Scientist: The target is Hcp, the type VI secretion system tube protein, from a Candidatus Rokubacteria bacterium.

Target sequence: MAFDAFIKIGNIKGESTDLKHKDEIEVLSFSWGVIQPSQQGGRAAGRADVQDFTIVKRLDKSSPLLFAAACHGDHFNEATFTARKAGGTAVEFYKVTMSDVLVSSVRPGGSAGGETLPLEEVSLNFGALKIEVTPQDQEGKPGTPVAALCNSHR

Starting 72-residue minibinder: SGDAEYIRVDGSPDADPEEQLRQARKLIRNPTQLNLAIAEAILEILRFKGASPRIVREAEDVLREVEEKRAQ

Predicted structure:
């Protein structure tokens, strides 16, 4: 495995025992997307349409809380996703901070007796998303973070 | 003519690294601050998720292009 990933959603506790991400939710994969209108002549971007942030995680103690949040339409002020290089330097190379968060879907799945553990897909809607990328230099040291903010509305 | 384009920042094991490289290269053709940040995120994900040595080398090459575009 090339990296570790964690998400903190408000005060919902997962099962991470990582020293820097204790009680966060361990994330197996993640995705989010942007629909950017293209215009003739390469005109500067208009309004981008930012898709929900989706994770895949194993069932853990956060699962019923996320299910309840989706059912009740609970809002959280903030969710923070962190990806870190496994091993060595433990550089946290990618961070996504989301504000005004809603758990928009929870899709549990899996089969009994299979070779894989039960998994679930969780999607988060948000009012704004900030991405931070921390590049590494040739020696593996963290460089200066680069950040951008995108509103998912207007 | 213009059309809508869907860009994914995808950290799944099943994501196609060739497609991710293509998307990053396409983003930097219009080097807004947002597009460069998204491209850099895609490229760092490729570098750290353990793609093939060729993919990692190409991602590092495109990261240098991002830095050059940001300096312009």
């Amino acid at each position: 495995m090339a990296f570790d990933a964690f998400i903190k959603i408000g005060n919902i506790k997962g099962e991470s025992t990582d020293l820097k991400h204790k009680d966060e939710i361990e994330v197996l994969s993640f995705s989010w997307g942007v629909i950017q209108p293209s215009q003739q002549g390469g005109r500067a971007a208009g309004r981008a349409d930012v898709q929900d942030f989706t994770i895949v995680k194993r069932l853990d103690k956060s699962s019923p809380l996320l299910f309840a949040a989706a059912c009740h339409g609970d809002h959280f002020n903030e969710a923070t996703f962190t990806a870190r290089k496994a091993g060595g330097t433990a550089v946290e190379f990618y961070k996504v901070t989301m504000s005004d968060v809603l758990v928009s879907s929870v899709r549990p799945g899996g089969s009994a007796g299979g070779e894989t553990l039960p998994l679930e897909e969780v999607s988060l809607n948000f009012g704004a998303l900030k991405i931070e990328v921390t590049p590494q230099d040739q020696e593996g040291k963290p460089g200066t973070p680069v950040a951008a903010l995108c509103n998912s509305h207007r | 003519s213009g059309d809508a384009e869907y860009i994914r920042v995808d950290g799944s094991p099943d994501a196609d690294p060739e497609e991710q490289l293509r998307q990053a290269r396409k983003l930097i053709r219009n080097p807004t601050q947002l597009n460069l940040a998204i491209a850099e995120a895609i490229l760092e994900i490729l570098r750290f998720k353990g793609a093939s040595p060729r993919i990692v080398r190409e991602a590092e090459d495109v990261l240098r292009e991002v830095e050059e575009k940001r300096a312009q």

Where is the site?

Colleague: Mostly on strands. The binder's first strand pairs with target residues Phe30 to Gln36, while its second helix lies against the target's Trp32, Phe93, Tyr94, Ile131 and Val133. These structures, and every verdict on binding, are computed rather than measured.

Scientist: Substitutions are always in the binder, and their contact partners in the target. Take tyrosine 6 to leucine, where the strand's tyrosine touches Gly33, Ile35 and Gln51. True or false: predicted binding stays about equal?

Colleague: False; it is predicted to be far better. Leu6 keeps Gly33 and Ile35, so a smaller aliphatic group may suit this surface. This variant becomes the incumbent, the design to build on.

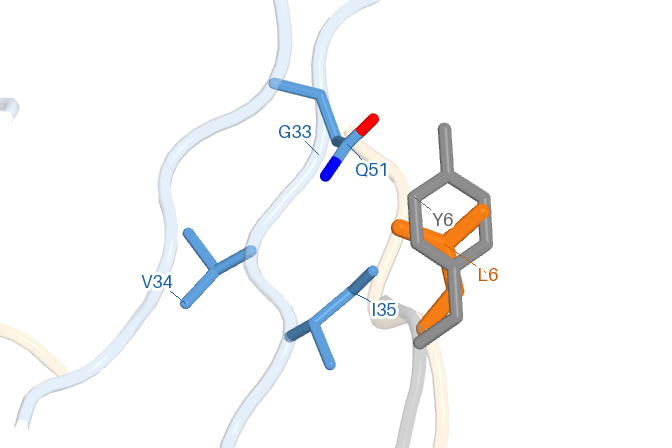
Tyrosine 6 to leucine, old side chain gray and new orange, with target Gly33, Ile35 and Gln51 in blue. Each close-up shows one of several predicted models, with close polar atoms joined by dashes; some don't hold up in repeat predictions, and the text doesn't count them.

Scientist: Characterise glutamate 44 to tyrosine, where the second helix meets Phe93.

Colleague: Impaired binding is predicted, so Glu44 stays. Tyr44 adds Val133, Pro135 and a hydrogen bond to the Gln136 backbone, gains that leave the decline unexplained.

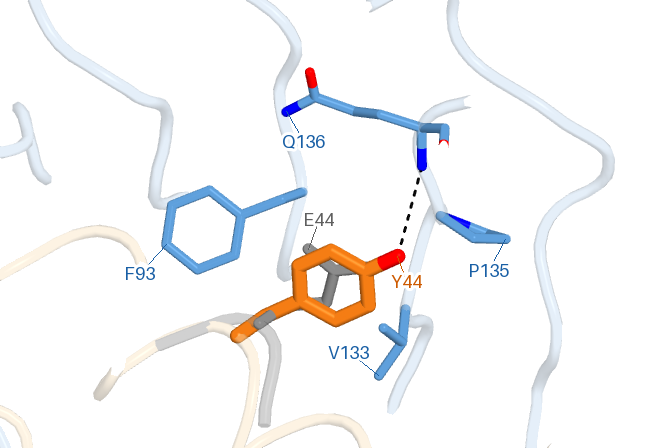
Glutamate 44 to tyrosine, with target Phe93, Val133, Pro135 and Gln136.

Scientist: Along that helix, combine isoleucine 42 to valine, glutamate 44 to glutamine, phenylalanine 48 to asparagine and lysine 49 to glutamine. Ile42 lacks a steady partner, Glu44 meets Phe93, Phe48 covers Lys85 and Phe93, and Lys49 grazes Met1 and Phe3. Gain, loss or no change?

Colleague: A large predicted loss, with no reliable placement of the binder. Removing the Phe48 ring may cost hydrophobic packing, but no substitution is isolated.

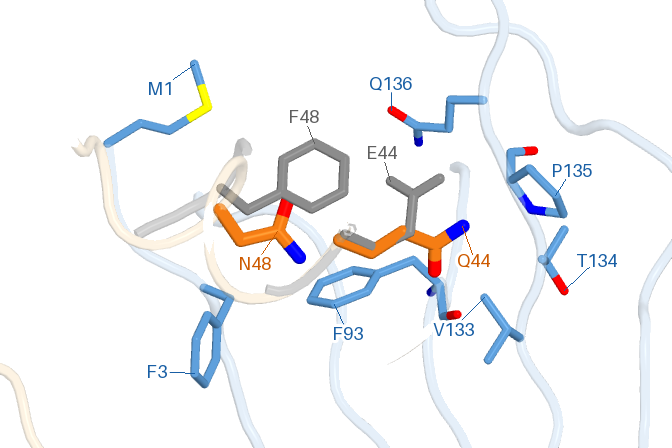
Phenylalanine 48 to asparagine and glutamate 44 to glutamine, overlaid on the incumbent's pose near target Phe3, Phe93 and Pro135.

Scientist: In which direction do glutamate 40 to alanine and glutamate 44 to tyrosine push binding? The glutamates touch Val133 and Phe93, respectively.

Colleague: Upward in the prediction, and both carry forward. Ala40 keeps Val133, while Tyr44 spans Phe93, Val133 and Pro135. Since the tyrosine alone hurts, trimming the charged residue one turn away may let its ring settle.

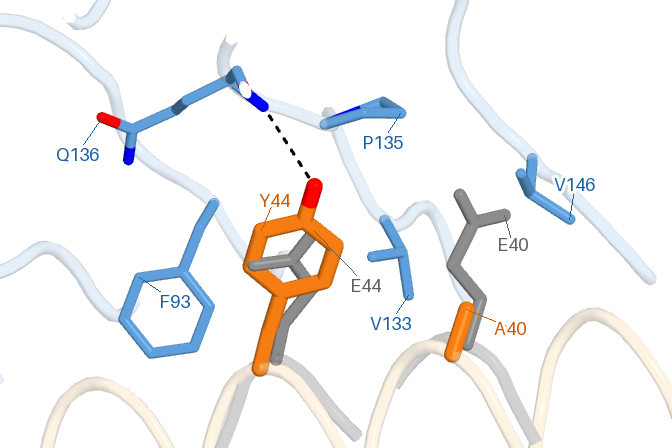
Glutamate 40 to alanine and glutamate 44 to tyrosine, with target Phe93, Val133 and Pro135.

Scientist: Consider leucine 6 to isoleucine with isoleucine 7 to asparagine. Leu6 now touches Ile35 and Gln51; Ile7 pairs with the Val34 backbone and rests against Val34 and Gln36. Is it true that this variant matches the incumbent?

Colleague: No; predicted binding is far worse, and the pose uncertain. Asparagine is polar and a poorer strand former, which could weaken the pairing, though Ile6 may contribute.

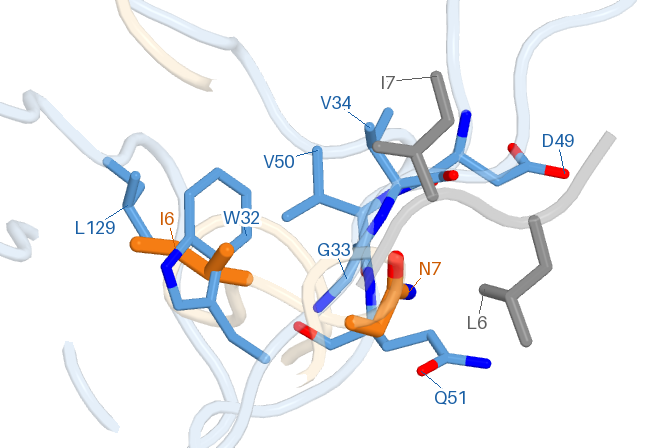
Leucine 6 to isoleucine and isoleucine 7 to asparagine, overlaid on the incumbent's pose near target Trp32, Val34 and Gln51.

Scientist: How would you characterise alanine 41 to valine, where the helix sits against Tyr94?

Colleague: Greatly impaired binding, as modelled. Val41 touches Tyr94 and Val133, but binder Arg8 loses its hydrogen bond to Ser31. The branched side chain probably crowds a tight spot.

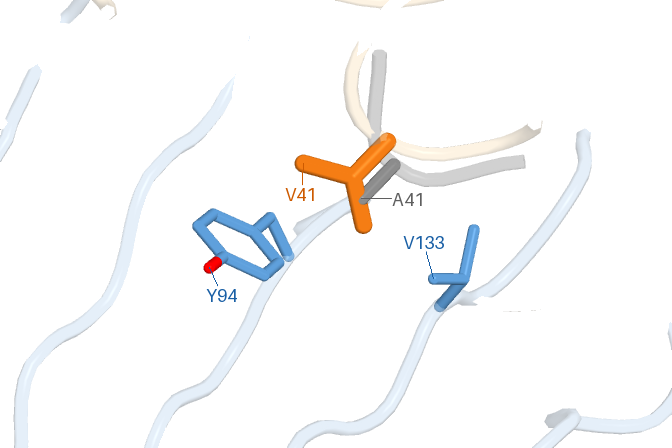
Alanine 41 to valine, with target Tyr94 and Val133.

Scientist: Gain, loss or no change from lysine 49 to arginine? The lysine lies against Phe3.

Colleague: Essentially no predicted change, so the incumbent stands. Arg49 also meets Phe3, suggesting that either long, positive side chain serves.

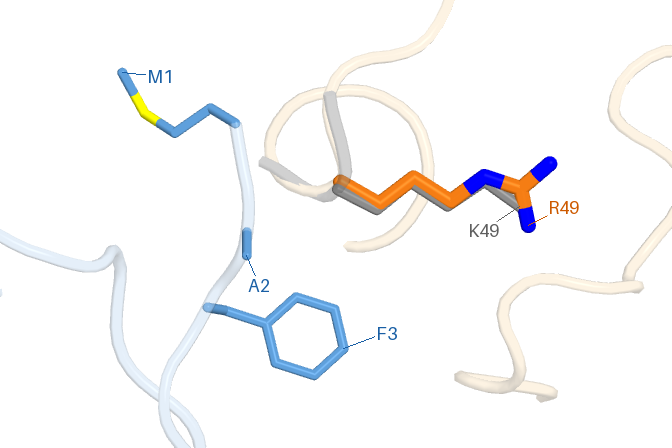
Lysine 49 to arginine, with target Met1, Ala2 and Phe3.

Scientist: Take aspartate 3 to leucine, valine 9 to tryptophan, aspartate 10 to serine and glutamine 33 to tyrosine. Loop residue Asp3 hydrogen-bonds to Ser38, Val9 pairs with Trp32 and touches Tyr94, Asp10 meets Ser31, and helical Gln33 bonds to the Ala147 backbone. Which way does binding move?

Colleague: Sharply downward in the prediction, without a dependable pose. Tryptophan may overfill the space beside the target's aromatics, but any of the four could be responsible.

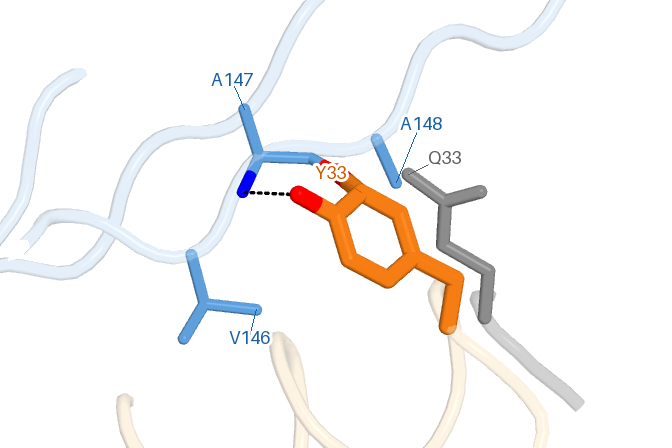
Glutamine 33 to tyrosine, with target Val146, Ala147 and Ala148.

Scientist: Ala37 touches Ile131, and Phe48 touches Lys85, Phe93 and Gln136. True or false: alanine 37 to phenylalanine with phenylalanine 48 to aspartate preserves binding?

Colleague: False; computed binding is far worse, and placement unresolved. Bulk at 37 or charge beside the target's Phe93 could each explain it.

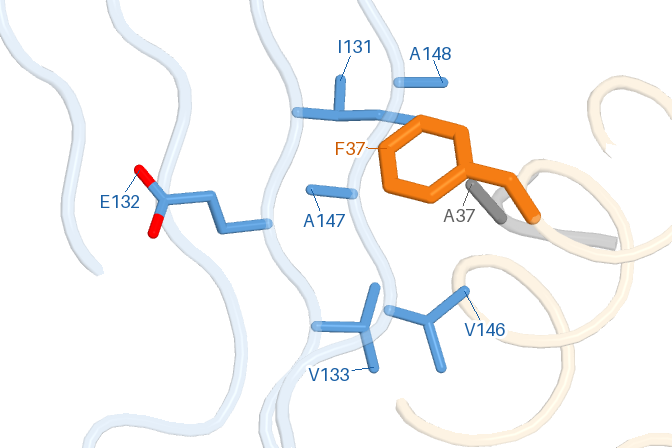
Alanine 37 to phenylalanine, overlaid on the incumbent's pose near target Ile131, Val133 and Val146.

Scientist: Characterise tyrosine 44 to glutamine with isoleucine 45 to phenylalanine. Tyr44 covers Phe93, Val133 and Pro135; Ile45 touches Phe30.

Colleague: Severely impaired binding is predicted. Gln44 drops Val133 but bonds to the Thr134 backbone, while Phe45 reaches Phe3, Phe30, Ala83, Phe93 and Tyr94. Binder Val9 trades Tyr94 for Phe30, so the new ring may disturb neighbouring packing; losing the tyrosine may also matter.

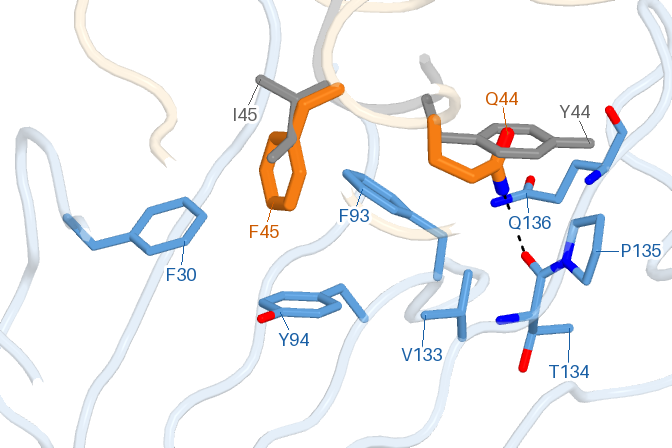
Tyrosine 44 to glutamine and isoleucine 45 to phenylalanine, with target Phe30, Phe93, Tyr94 and Val133.

Scientist: Gain, loss or no change from glutamate 5 to methionine with isoleucine 7 to tyrosine? Their backbones pair with Gln36 and Val34, respectively.

Colleague: A large computed loss. With no trustworthy pose to inspect, disrupted strand pairing is only a guess.

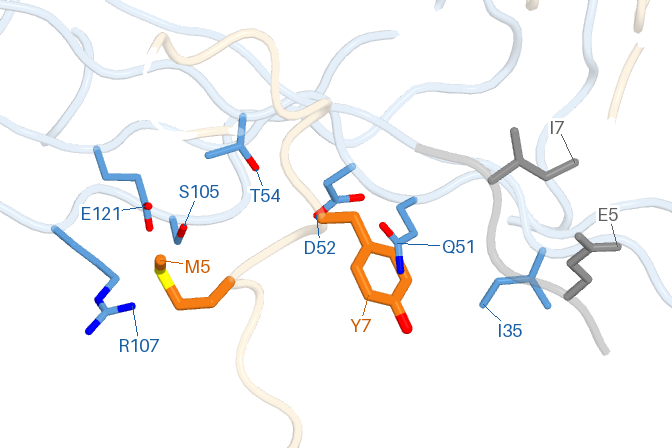
Glutamate 5 to methionine and isoleucine 7 to tyrosine, overlaid on the incumbent's pose near target Ile35, Gln51 and Arg107.

Scientist: Combine leucine 6 to alanine, asparagine 35 to tyrosine, leucine 36 to isoleucine and phenylalanine 48 to isoleucine. Leu6 touches Ile35 and Gln51, Asn35 hydrogen-bonds to Gln36, Leu36 brushes Val146, and Phe48 meets Lys85, Phe93 and Gln136. Where does binding go?

Colleague: Steeply downward, by prediction. Ala6 and Ile36 only skim the target, Tyr35 exchanges the hydrogen bond for packing, and Ile48 swaps Gln136 for Ala2. The losses may outweigh the new contacts, though no single cause is separable.

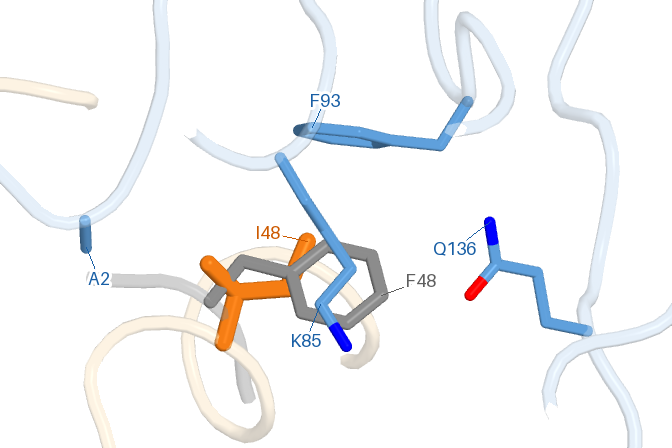
Phenylalanine 48 to isoleucine, with target Ala2, Lys85, Phe93 and Gln136.

Scientist: Alanine 37 to serine and alanine 40 to phenylalanine replace methyl groups against Ile131 and Val133. About equal to the incumbent, true or false?

Colleague: False; expected binding is far worse, with no convincing pose. This close, nonpolar patch may reject the hydroxyl, the large ring or both.

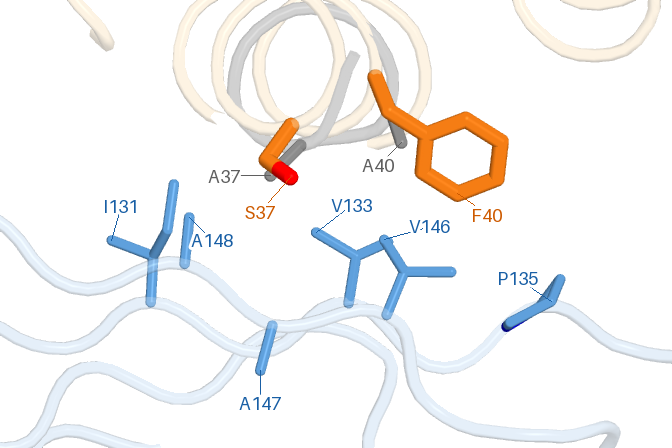
Alanine 37 to serine and alanine 40 to phenylalanine, overlaid on the incumbent's pose near target Ile131, Val133 and Val146.

Scientist: Characterise asparagine 30 to arginine, alanine 37 to valine, lysine 49 to arginine and arginine 70 to glutamine together. Loop residue Asn30 has no consistent partner, Ala37 touches Ile131, and Lys49 touches Phe3. Arg70, on the third helix, meets Val146 and bonds to the Pro145 backbone.

Colleague: Improved predicted binding makes this the incumbent. Arg30 hydrogen-bonds to Gln36, Val37 adds Val146, Ala147 and Ala148, Arg49 keeps Phe3, and Gln70 keeps only Val146. Valine plausibly fills spare hydrophobic space, but credit belongs to the set.

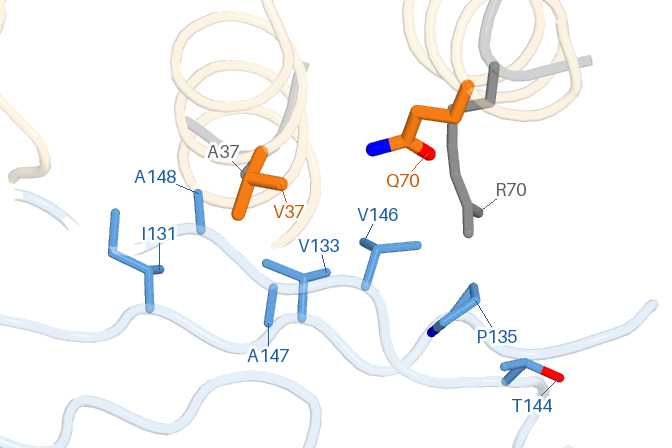
Alanine 37 to valine and arginine 70 to glutamine, with target Ile131, Val146, Ala147 and Ala148.

Scientist: Gain, loss or no change from tyrosine 44 to glutamate? Tyr44 covers Phe93, Val133 and Pro135 and now bonds to the Gln136 backbone.

Colleague: A predicted loss, so tyrosine stays. Glu44 retains only Phe93, suggesting that the ring's broader coverage helps in this setting, with binder Ala40 nearby.

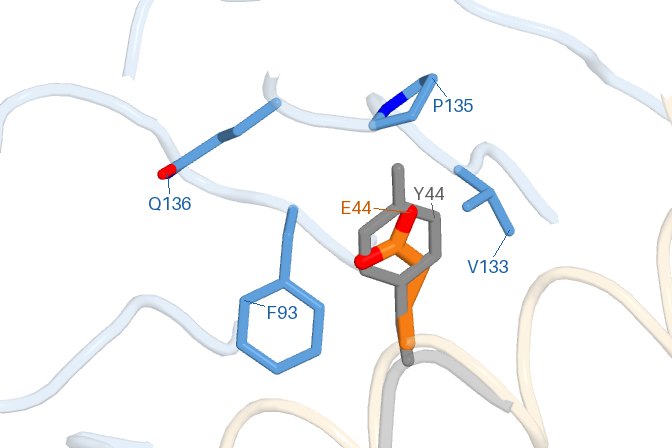
Tyrosine 44 to glutamate, with target Phe93, Val133, Pro135 and Gln136.

Scientist: In which direction do glutamine 33 to arginine and leucine 46 to valine push binding? Gln33 bonds to the Ala147 backbone; Leu46 makes no lasting target contact.

Colleague: Upward, as computed, and both are kept. Arg33 makes the same bond and Val46 still lacks a steady partner, so the contacts do not explain the gain.

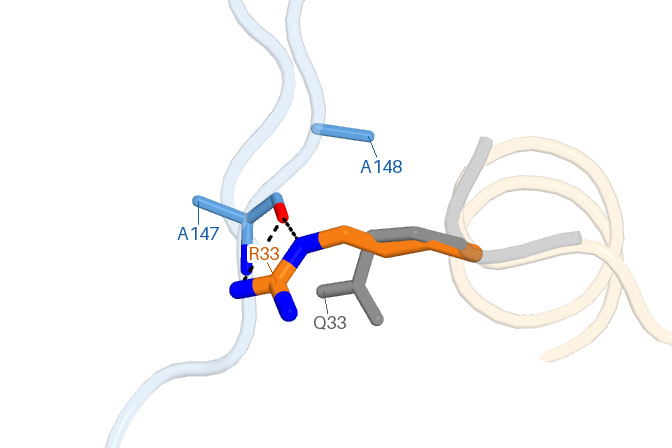
Glutamine 33 to arginine, with target Ala147 and Ala148.

Scientist: Which design is best overall?

Colleague: That variant, predicted to bind far better than the start: SGDAELIRVDGSPDADPEEQLRQARKLIRRPTRLNLVIAAAILYIVRFRGASPRIVREAEDVLREVEEKQAQ

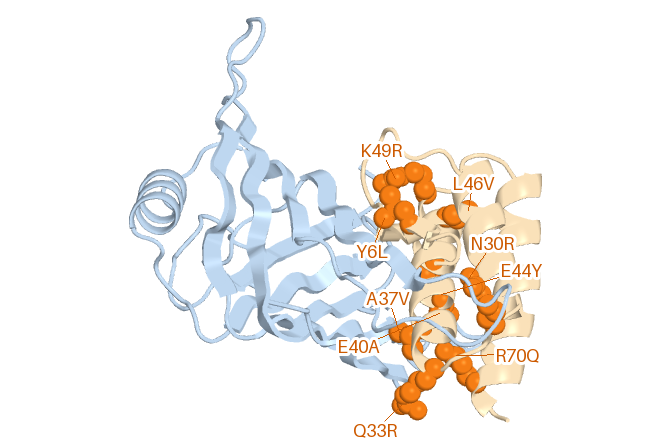
The final complex, target pale blue and binder pale orange, with side chains that differ from the start as orange spheres.

Scientist: What does this target want from a binder?

Colleague: The predictions favor backbone pairing through binder positions 5, 7, 9 and 11, with aliphatic Leu6, Ile7 and Val9 along the strand. On the binder's helix, they favor modest Val37 and small Ala40 and Ala41 against the target's Ile131, Val133 and Tyr94. Farther along, binder Tyr44, accompanied by Ala40, joins Ile45 and Phe48 around the target's Phe93. Binder Arg33 and Asn35 supply hydrogen bonds.

The clearest thing to avoid is extra bulk at 41. Variants with several substitutions also caution, less directly, against aromatic rings at 7, 9, 37, 40 and 45, and polar replacements at 7, 37 and 48. Fit appears to matter more than simply adding contacts.